Designing a minibinder against RlpA: what each mutation did at the interface

The feature that stands out most at this site is a pair of neighbouring arginines on a target loop: two long, positively charged side chains next to each other. Around them lie a short loop stretch with a proline and two serines, an exposed phenylalanine on a strand, and a few lysines. The target is the probable endolytic peptidoglycan transglycosylase RlpA from a Bacteroidota bacterium, and the binder is an 86-residue minibinder. The structures and the binding effects described here are all computed; none was measured.

Target sequence: MKALLFVFCFFLAMPFEAQRADSIQVGTASFYAGKFEGRKCSSGEIFRQNKLTAAHKTLKFGTWVRVINLRNDSSVIVRINDRLPRSSRRCIDLTKRAAQRLNFLSKGVTKVRIEILKDSLP

Starting binder sequence: SELVKALEKEIAELEGQMVTLFLHAEDGIRDILDEAKERIEAGESAEKVAKEAEAKIRGVLKDYYAQLAKLQKQKNKVEAELKRNQ

A model of the two together, with the target as the first chain:
Amino acid sequence: MKALLFVFCFFLAMPFEAQRADSIQVGTASFYAGKFEGRKCSSGEIFRQNKLTAAHKTLKFGTWVRVINLRNDSSVIVRINDRLPRSSRRCIDLTKRAAQRLNFLSKGVTKVRIEILKDSLP
Amino acid sequence: SELVKALEKEIAELEGQMVTLFLHAEDGIRDILDEAKERIEAGESAEKVAKEAEAKIRGVLKDYYAQLAKLQKQKNKVEAELKRNQ
Repeated sequence: MKALLFVFCFFLAMPFEAQRADSIQVGTASFYAGKFEGRKCSSGEIFRQNKLTAAHKTLKFGTWVRVINLRNDSSVIVRINDRLPRSSRRCIDLTKRAAQRLNFLSKGVTKVRIEILKDSLP
Repeated sequence: SELVKALEKEIAELEGQMVTLFLHAEDGIRDILDEAKERIEAGESAEKVAKEAEAKIRGVLKDYYAQLAKLQKQKNKVEAELKRNQ
């Protein structure tokens, strides 16, 4: 019993980052203008600036990503629920709440790394 | 003071919103031009496509300038309050 417990705890201690970060994208992030509040996202969900969601060019709706602000190393986890135009120079548009957590509201834009999470997160 | 810091933060966030507003307008115009190019290459009348694209671009710019004016007005009010408290 104790040996089985140690093996079980060892599996739980496996590197968390190996489980969560299979794909990396680097690019520019911005956030939605205030006029978008209450509009329907491409996923059919209603857009809310106070949620942790984002628009991406290609990721499937419902995909969870970690967004790391490369200027200050802050990060936030958001769910993709909207589409960004293919022509955009940005790789991701964030809600105001997400941009606040990444501390770039005053800049309007920042350079980010995007890590696609395999596991669903709440 | 805490009030001065809050007012400075509000001004900075309004400036960040102006950057975002410009980037969204740029995306809209670029999409219109890319679609117009594709339609002409597909054989639509260049005159018709250009006229429709111009009308769409004018709409994007009208919305952009209307929203920019609102943000500038908000920023001016906060700047006046900041000056009064310094």

The arginines are the target's R89 and R90, the loop before them holds P85, S87 and S88, and the phenylalanine is F31. Most of the starting binder's contacts came from its first helix. There, E26 formed a salt bridge with R89, and D27 formed one with R90 plus an H-bond to S88. D31 made an H-bond to S87 and packed against P85, while R30 packed on S87 despite sitting near the like-charged R89. Further back along the helix, Q17 and T20 packed on F31, E13 on L105, A12 on S106 and V19 on G108. L23 lay against R90, and H24 against Y32 and A33. The second helix added D63, in a salt bridge with K35, and Q67, packed on the same lysine. This design was the first baseline, and each round mutated the best design so far.

The first round combined D31->L and D63->N. The double mutant was a poorer predicted binder, so the baseline stayed. D31 had been touching P85 and S87, and D63 had been paired with the target's K35. The model gave no trustworthy placement for the variant, so its new contacts can't be read. Losing the negative charge opposite K35 may have hurt, but the two mutations can't be separated.

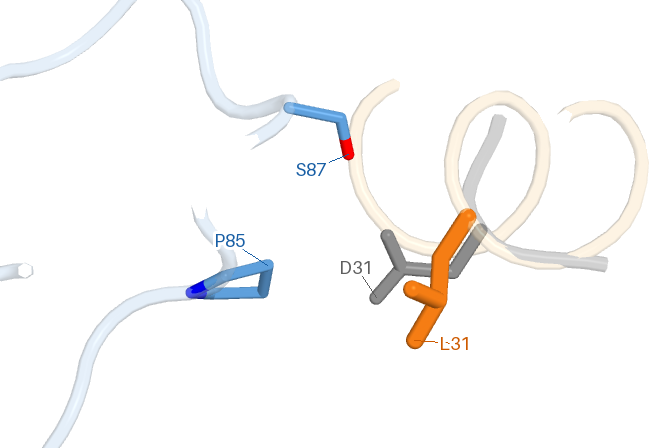
D31->L beside the target's P85 and S87, with the old side chain in gray, the new one in orange and the target's residues in blue. Throughout, dashed lines are the polar contacts of just the one model drawn; only those that persist from model to model count as bonds in the text.

The next round tested A12->F. Computed binding went down, and the baseline was kept. A12 is a small residue on helix 1 that packed on the target's S106. The variant's pose was too uncertain to interpret, but a large, rigid ring may simply have been too big for a spot that alanine filled.

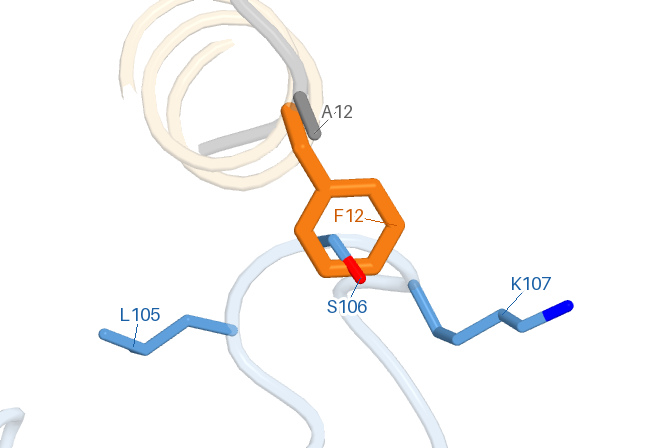
A12->F laid onto the earlier design's pose, near the target's L105, S106 and K107.

Then came A12->S together with R30->Y. Predicted affinity decreased, and the baseline did not change. A12 packed on S106, and R30 packed on S87 with the like charge of R89 close by. Swapping R30 for tyrosine removes that repulsion, yet the pair still scored as a loss. With no reliable pose, the cause stays open, as does the share of each mutation.

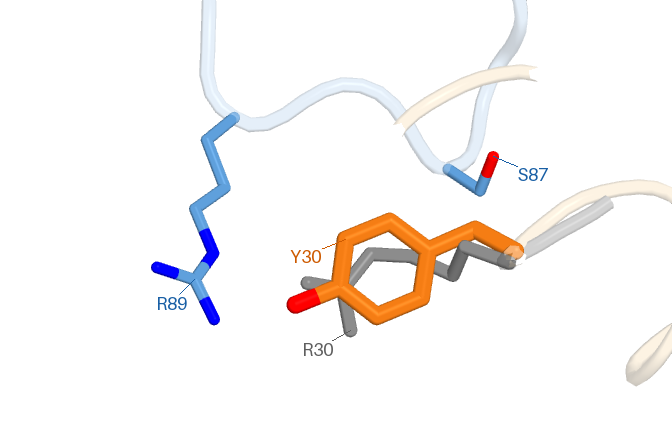
R30->Y laid onto the earlier design's pose, near the target's S87 and R89.

T20->P was tried alone. It was a far better predicted binder and became the new baseline. T20 had packed on the target's F31, and P20 did the same, while A12 lost its packing on S106. The contacts therefore don't explain the gain. Proline in a helix usually costs stability, so this result would have been hard to foresee from general rules.

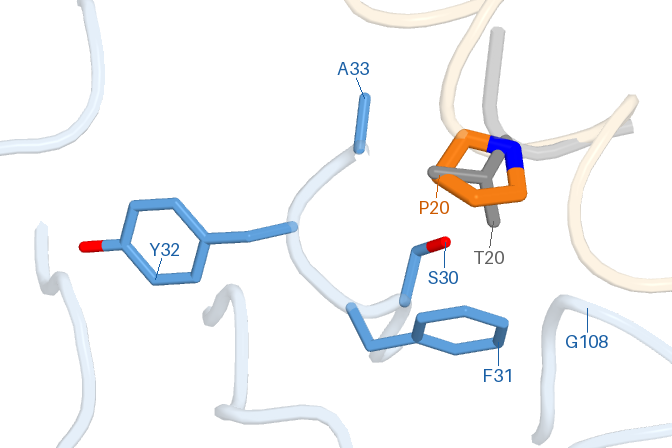
T20->P near the target's S30, F31, Y32, A33 and G108.

On that new baseline, D27->K was paired with D34->S. Computed binding went down sharply, and the baseline held. D27 was now packing on P85 and S88, with an H-bond to S88 and a salt bridge to R90; D34 only came near S87. The variant could not be placed with confidence. The likeliest reason is charge: a lysine at position 27 would face the target's arginines with the same sign.

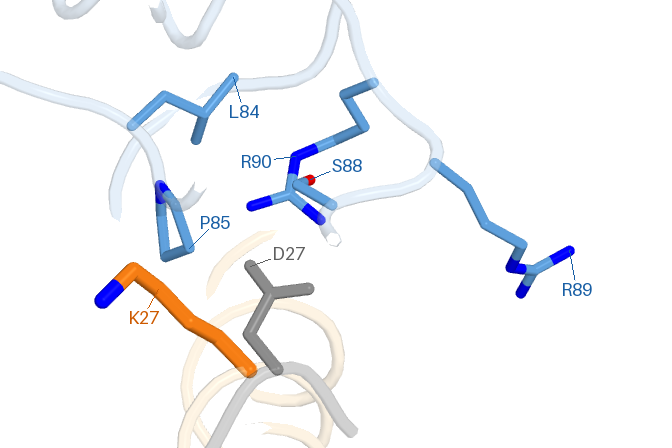
D27->K laid onto the earlier design's pose, near the target's L84, P85, S88, R89 and R90.

The following round joined P20->F and D27->E. This was a much poorer predicted binder, and the baseline was retained. P20 packed on F31, and D27 had its contacts with P85, S88 and R90. Glutamate keeps the negative charge but is longer, and phenylalanine is much bulkier than proline. Either change of size could have upset the fit, and without a dependable pose neither can be singled out.

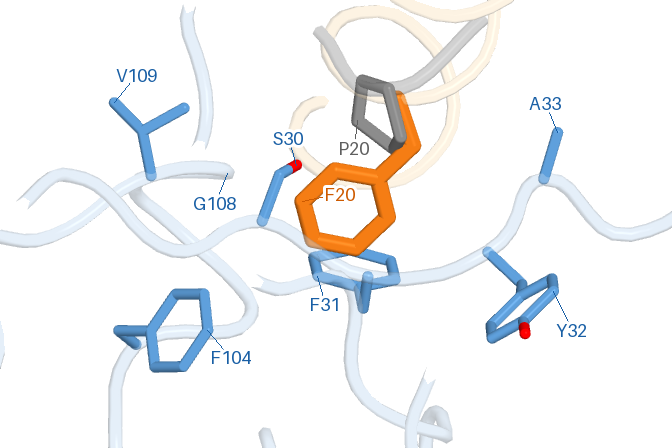
P20->F laid onto the earlier design's pose, near the target's S30, F31, Y32, A33, F104, G108 and V109.

G16->H and D31->V were made together. Predicted affinity decreased by a wide margin, leaving the baseline in place. G16 has no side chain and sat at the edge of contact with F31, L105, S106, K107 and G108; D31 held its H-bond to S87. No clear pose emerged for the variant. Histidine may have crowded a spot where the helix runs close to the target, though the loss of D31 came in the same step.

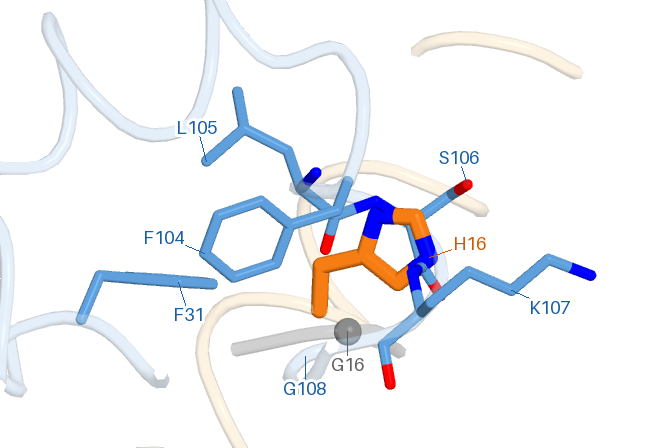
G16->H laid onto the earlier design's pose, near the target's F31, F104, L105, S106, K107 and G108.

D31->F then tested position 31 alone. Predicted affinity was essentially unchanged, and the baseline was not replaced. The H-bond from D31 to S87 disappeared, and F31 of the binder made no lasting contact with the target. That suggests the H-bond was contributing little to the prediction.

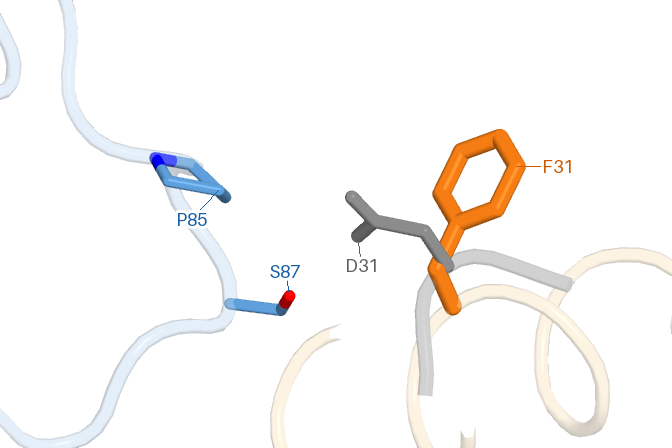
D31->F near the target's P85 and S87.

E26->A was another single mutation. It made a far poorer predicted binder, so the baseline stood. E26 had formed a salt bridge with the target's R89, and alanine cannot replace it. The pose was unclear, but the loss of that charge is a reasonable explanation.

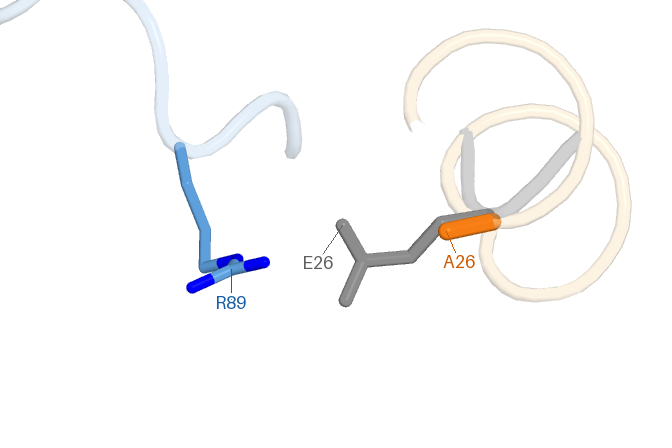
E26->A laid onto the earlier design's pose, near the target's R89.

Next, G16->D was combined with Q17->R. Computed binding fell heavily, and the baseline remained. G16 was the close-lying glycine, and its neighbour Q17 packed on F31. Arginine at 17 would bring a positive charge towards the target's K96, which may be unfavourable, while aspartate at 16 adds bulk where there had been none. The variant's pose was not reliable enough to tell these apart.

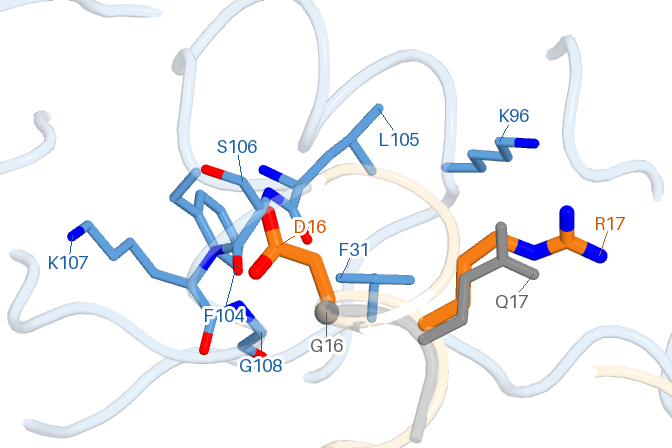
G16->D and Q17->R laid onto the earlier design's pose, near the target's F31, K96, F104, L105, S106, K107 and G108.

E26->N returned to the partner of R89. Again the variant was a much poorer predicted binder, and the baseline did not move. Asparagine is polar but uncharged, so it can't rebuild the salt bridge. Although the new contacts could not be resolved, polarity alone seems not to be enough here.

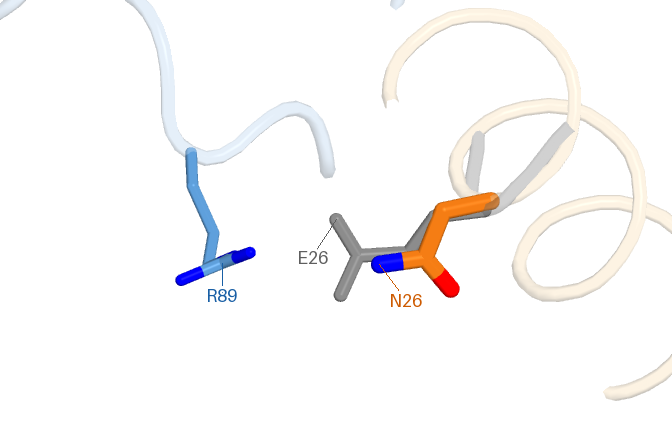
E26->N laid onto the earlier design's pose, near the target's R89.

L21->A and D27->S were introduced as a pair. Predicted affinity decreased strongly, and the baseline was unchanged. L21 was only just within reach of the target's A33, whereas D27 had the salt bridge with R90, the H-bond to S88 and packing on P85 and S88. Serine has no charge to offer R90, which may be the main cost, but the shortened L21 could also have mattered. The pose gave no firm answer.

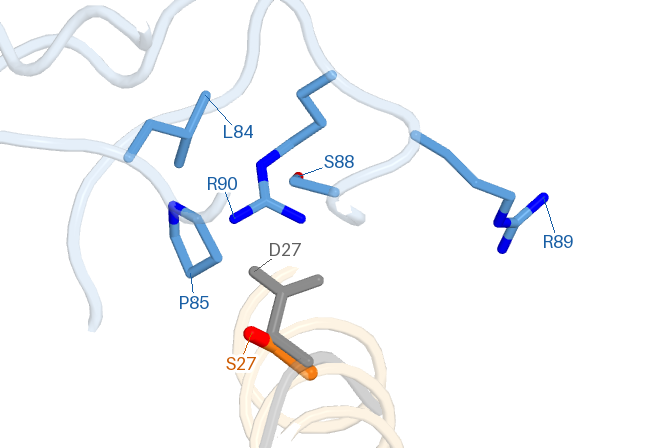
D27->S laid onto the earlier design's pose, near the target's L84, P85, S88, R89 and R90.

A12->M was tested by itself. Predicted binding came out about level, so the baseline was kept. A12 had only a marginal contact with the target's S106, and M12 had the same. Methionine is long but flexible, which may be why it was tolerated without adding anything.

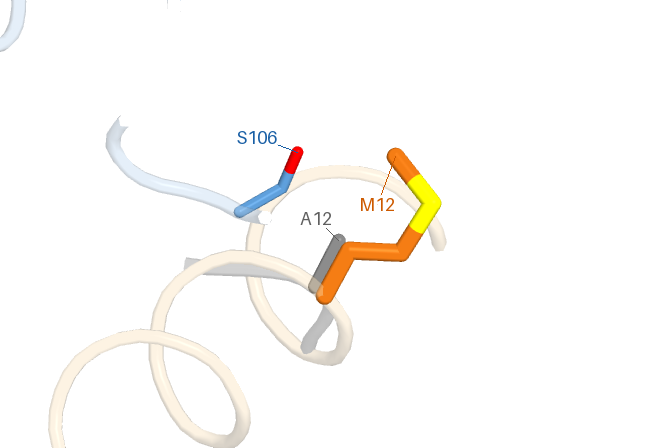
A12->M near the target's S106.

E26->W put a large aromatic in place of the glutamate. Computed binding dropped severely, and the baseline survived. The salt bridge with R89 was the contact at stake. Tryptophan could in principle stack on an arginine, but it carries no negative charge, and no convincing pose was found.

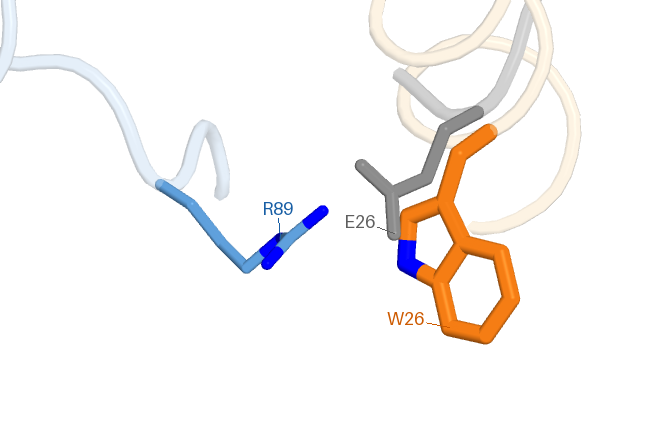
E26->W laid onto the earlier design's pose, near the target's R89.

Q17->E was made along with I32->T. The double mutant was a better predicted binder and became the new baseline. Q17 had packed on F31; E17 kept that packing, and its side chain added an H-bond to the backbone of G34 and a salt bridge with K96. I32 had no steady contact with the target, and neither did T32. Elsewhere, E26 gained packing on R89 and D31 on P85. The new charge pairing with K96 is the likely source of the gain, but I32->T was never tested apart from it.

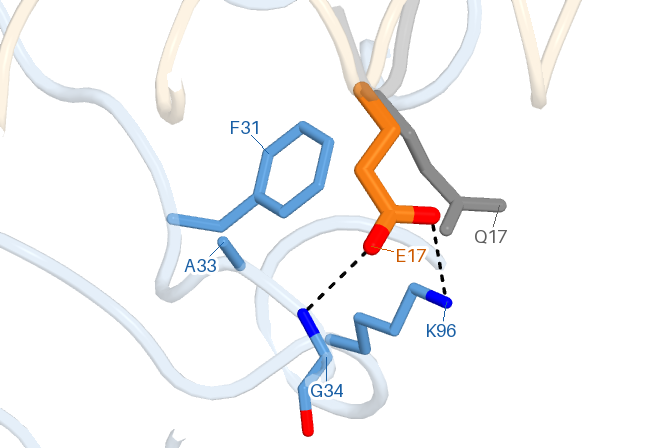
Q17->E near the target's F31, A33, G34 and K96.

E35->K changed a residue without steady target contact. Predicted affinity hardly shifted, and the baseline carried on. K35 of the binder also stayed clear of the target. D31 lost its packing on P85 and its H-bond to S87, with little apparent cost, which matches what D31->F showed.

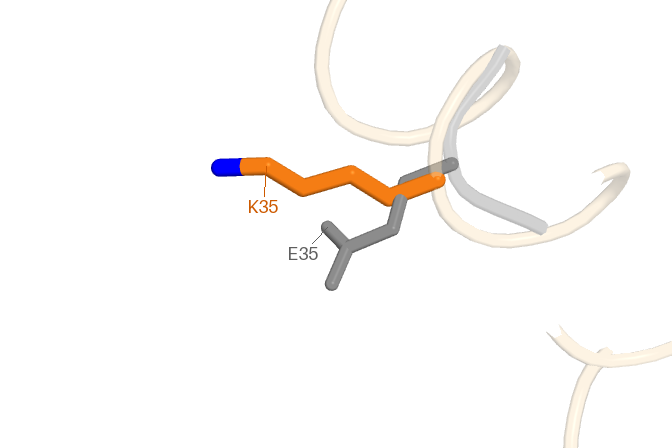
E35->K, with no target residue close enough to be drawn.

E17->Y and L23->W were tried together. Computed binding went down by a large amount, and the baseline was not displaced. Y17 still packed on F31 and added K96 and L105, with an H-bond to K96, but the salt bridge and the H-bond to G34 were gone. W23 packed on R89 as well as R90, while E26 lost its packing on R89. More surface contact did not make up for the change, perhaps because the negative charge facing K96 had been lost.

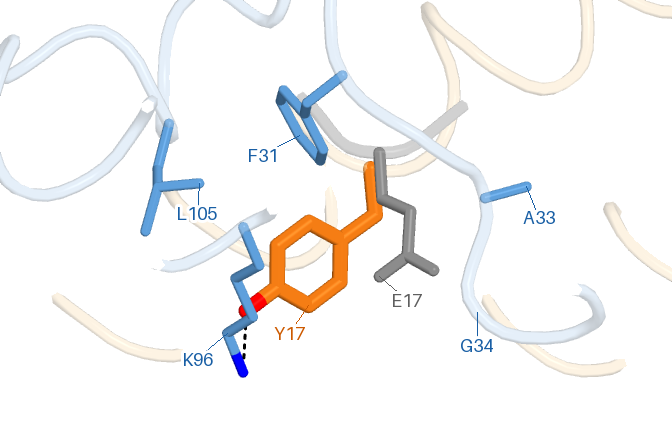
E17->Y near the target's F31, A33, G34, K96 and L105.

K62->A altered a helix 2 residue that had no steady contact with the target. The variant was on a par with the baseline as a predicted binder, so nothing was carried forward. A62 made no contact either, and the only change at the interface was that D31 lost its packing on P85.

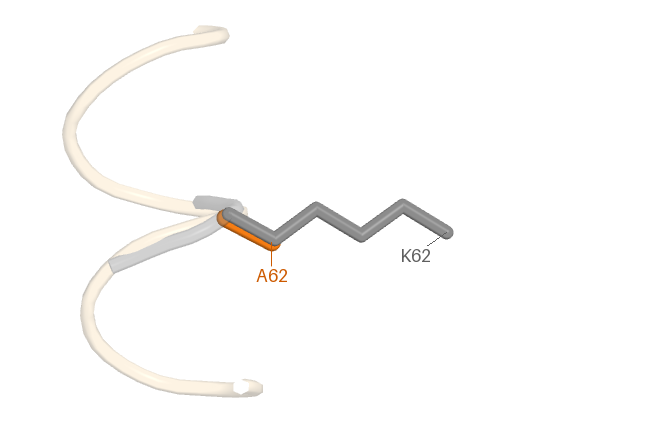
K62->A, with the old binder laid onto the new pose and no target residue close enough to be drawn.

That leaves the baseline from the Q17->E and I32->T round as the best design overall. It carries T20->P, Q17->E and I32->T, and it is a far better predicted binder than the starting design.

Final binder sequence: SELVKALEKEIAELEGEMVPLFLHAEDGIRDTLDEAKERIEAGESAEKVAKEAEAKIRGVLKDYYAQLAKLQKQKNKVEAELKRNQ

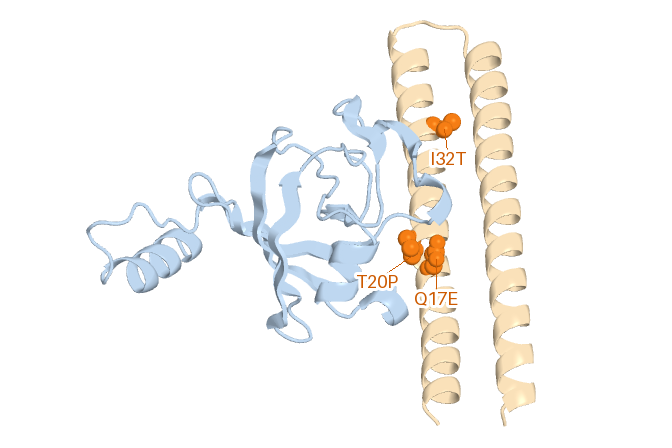
The whole final complex, with the target in pale blue, the binder in pale orange and the side chains that differ from the start as orange spheres.

What the predictions favor for this target is, above all, negative charge facing its basic residues. Position 26 needs a glutamate for R89: alanine, asparagine and tryptophan each failed there on their own. Position 27 seems to want aspartate for R90 and S88, since lysine, glutamate and serine all came out far worse, though always beside a second mutation. Position 17 appears to suit glutamate, which can reach K96 and the backbone of G34 while packing on F31; arginine and tyrosine did badly there, also in company. D63 plays a similar part opposite K35, but it was tested only once, in a pair.

Position 20 favors proline against F31, for reasons the contacts don't show, and phenylalanine there is suspect. Position 16 is probably best left as glycine. Position 12 accepts alanine or methionine, but not phenylalanine in the one test it had. Position 31 looks forgiving, as phenylalanine cost nothing there by itself. E13, V19, H24 and Q67 also touch the target in the final model, but they were never mutated, so their importance is unknown. The things to avoid are positive or neutral side chains opposite the arginines and K96, and extra bulk where the helix lies close to the target.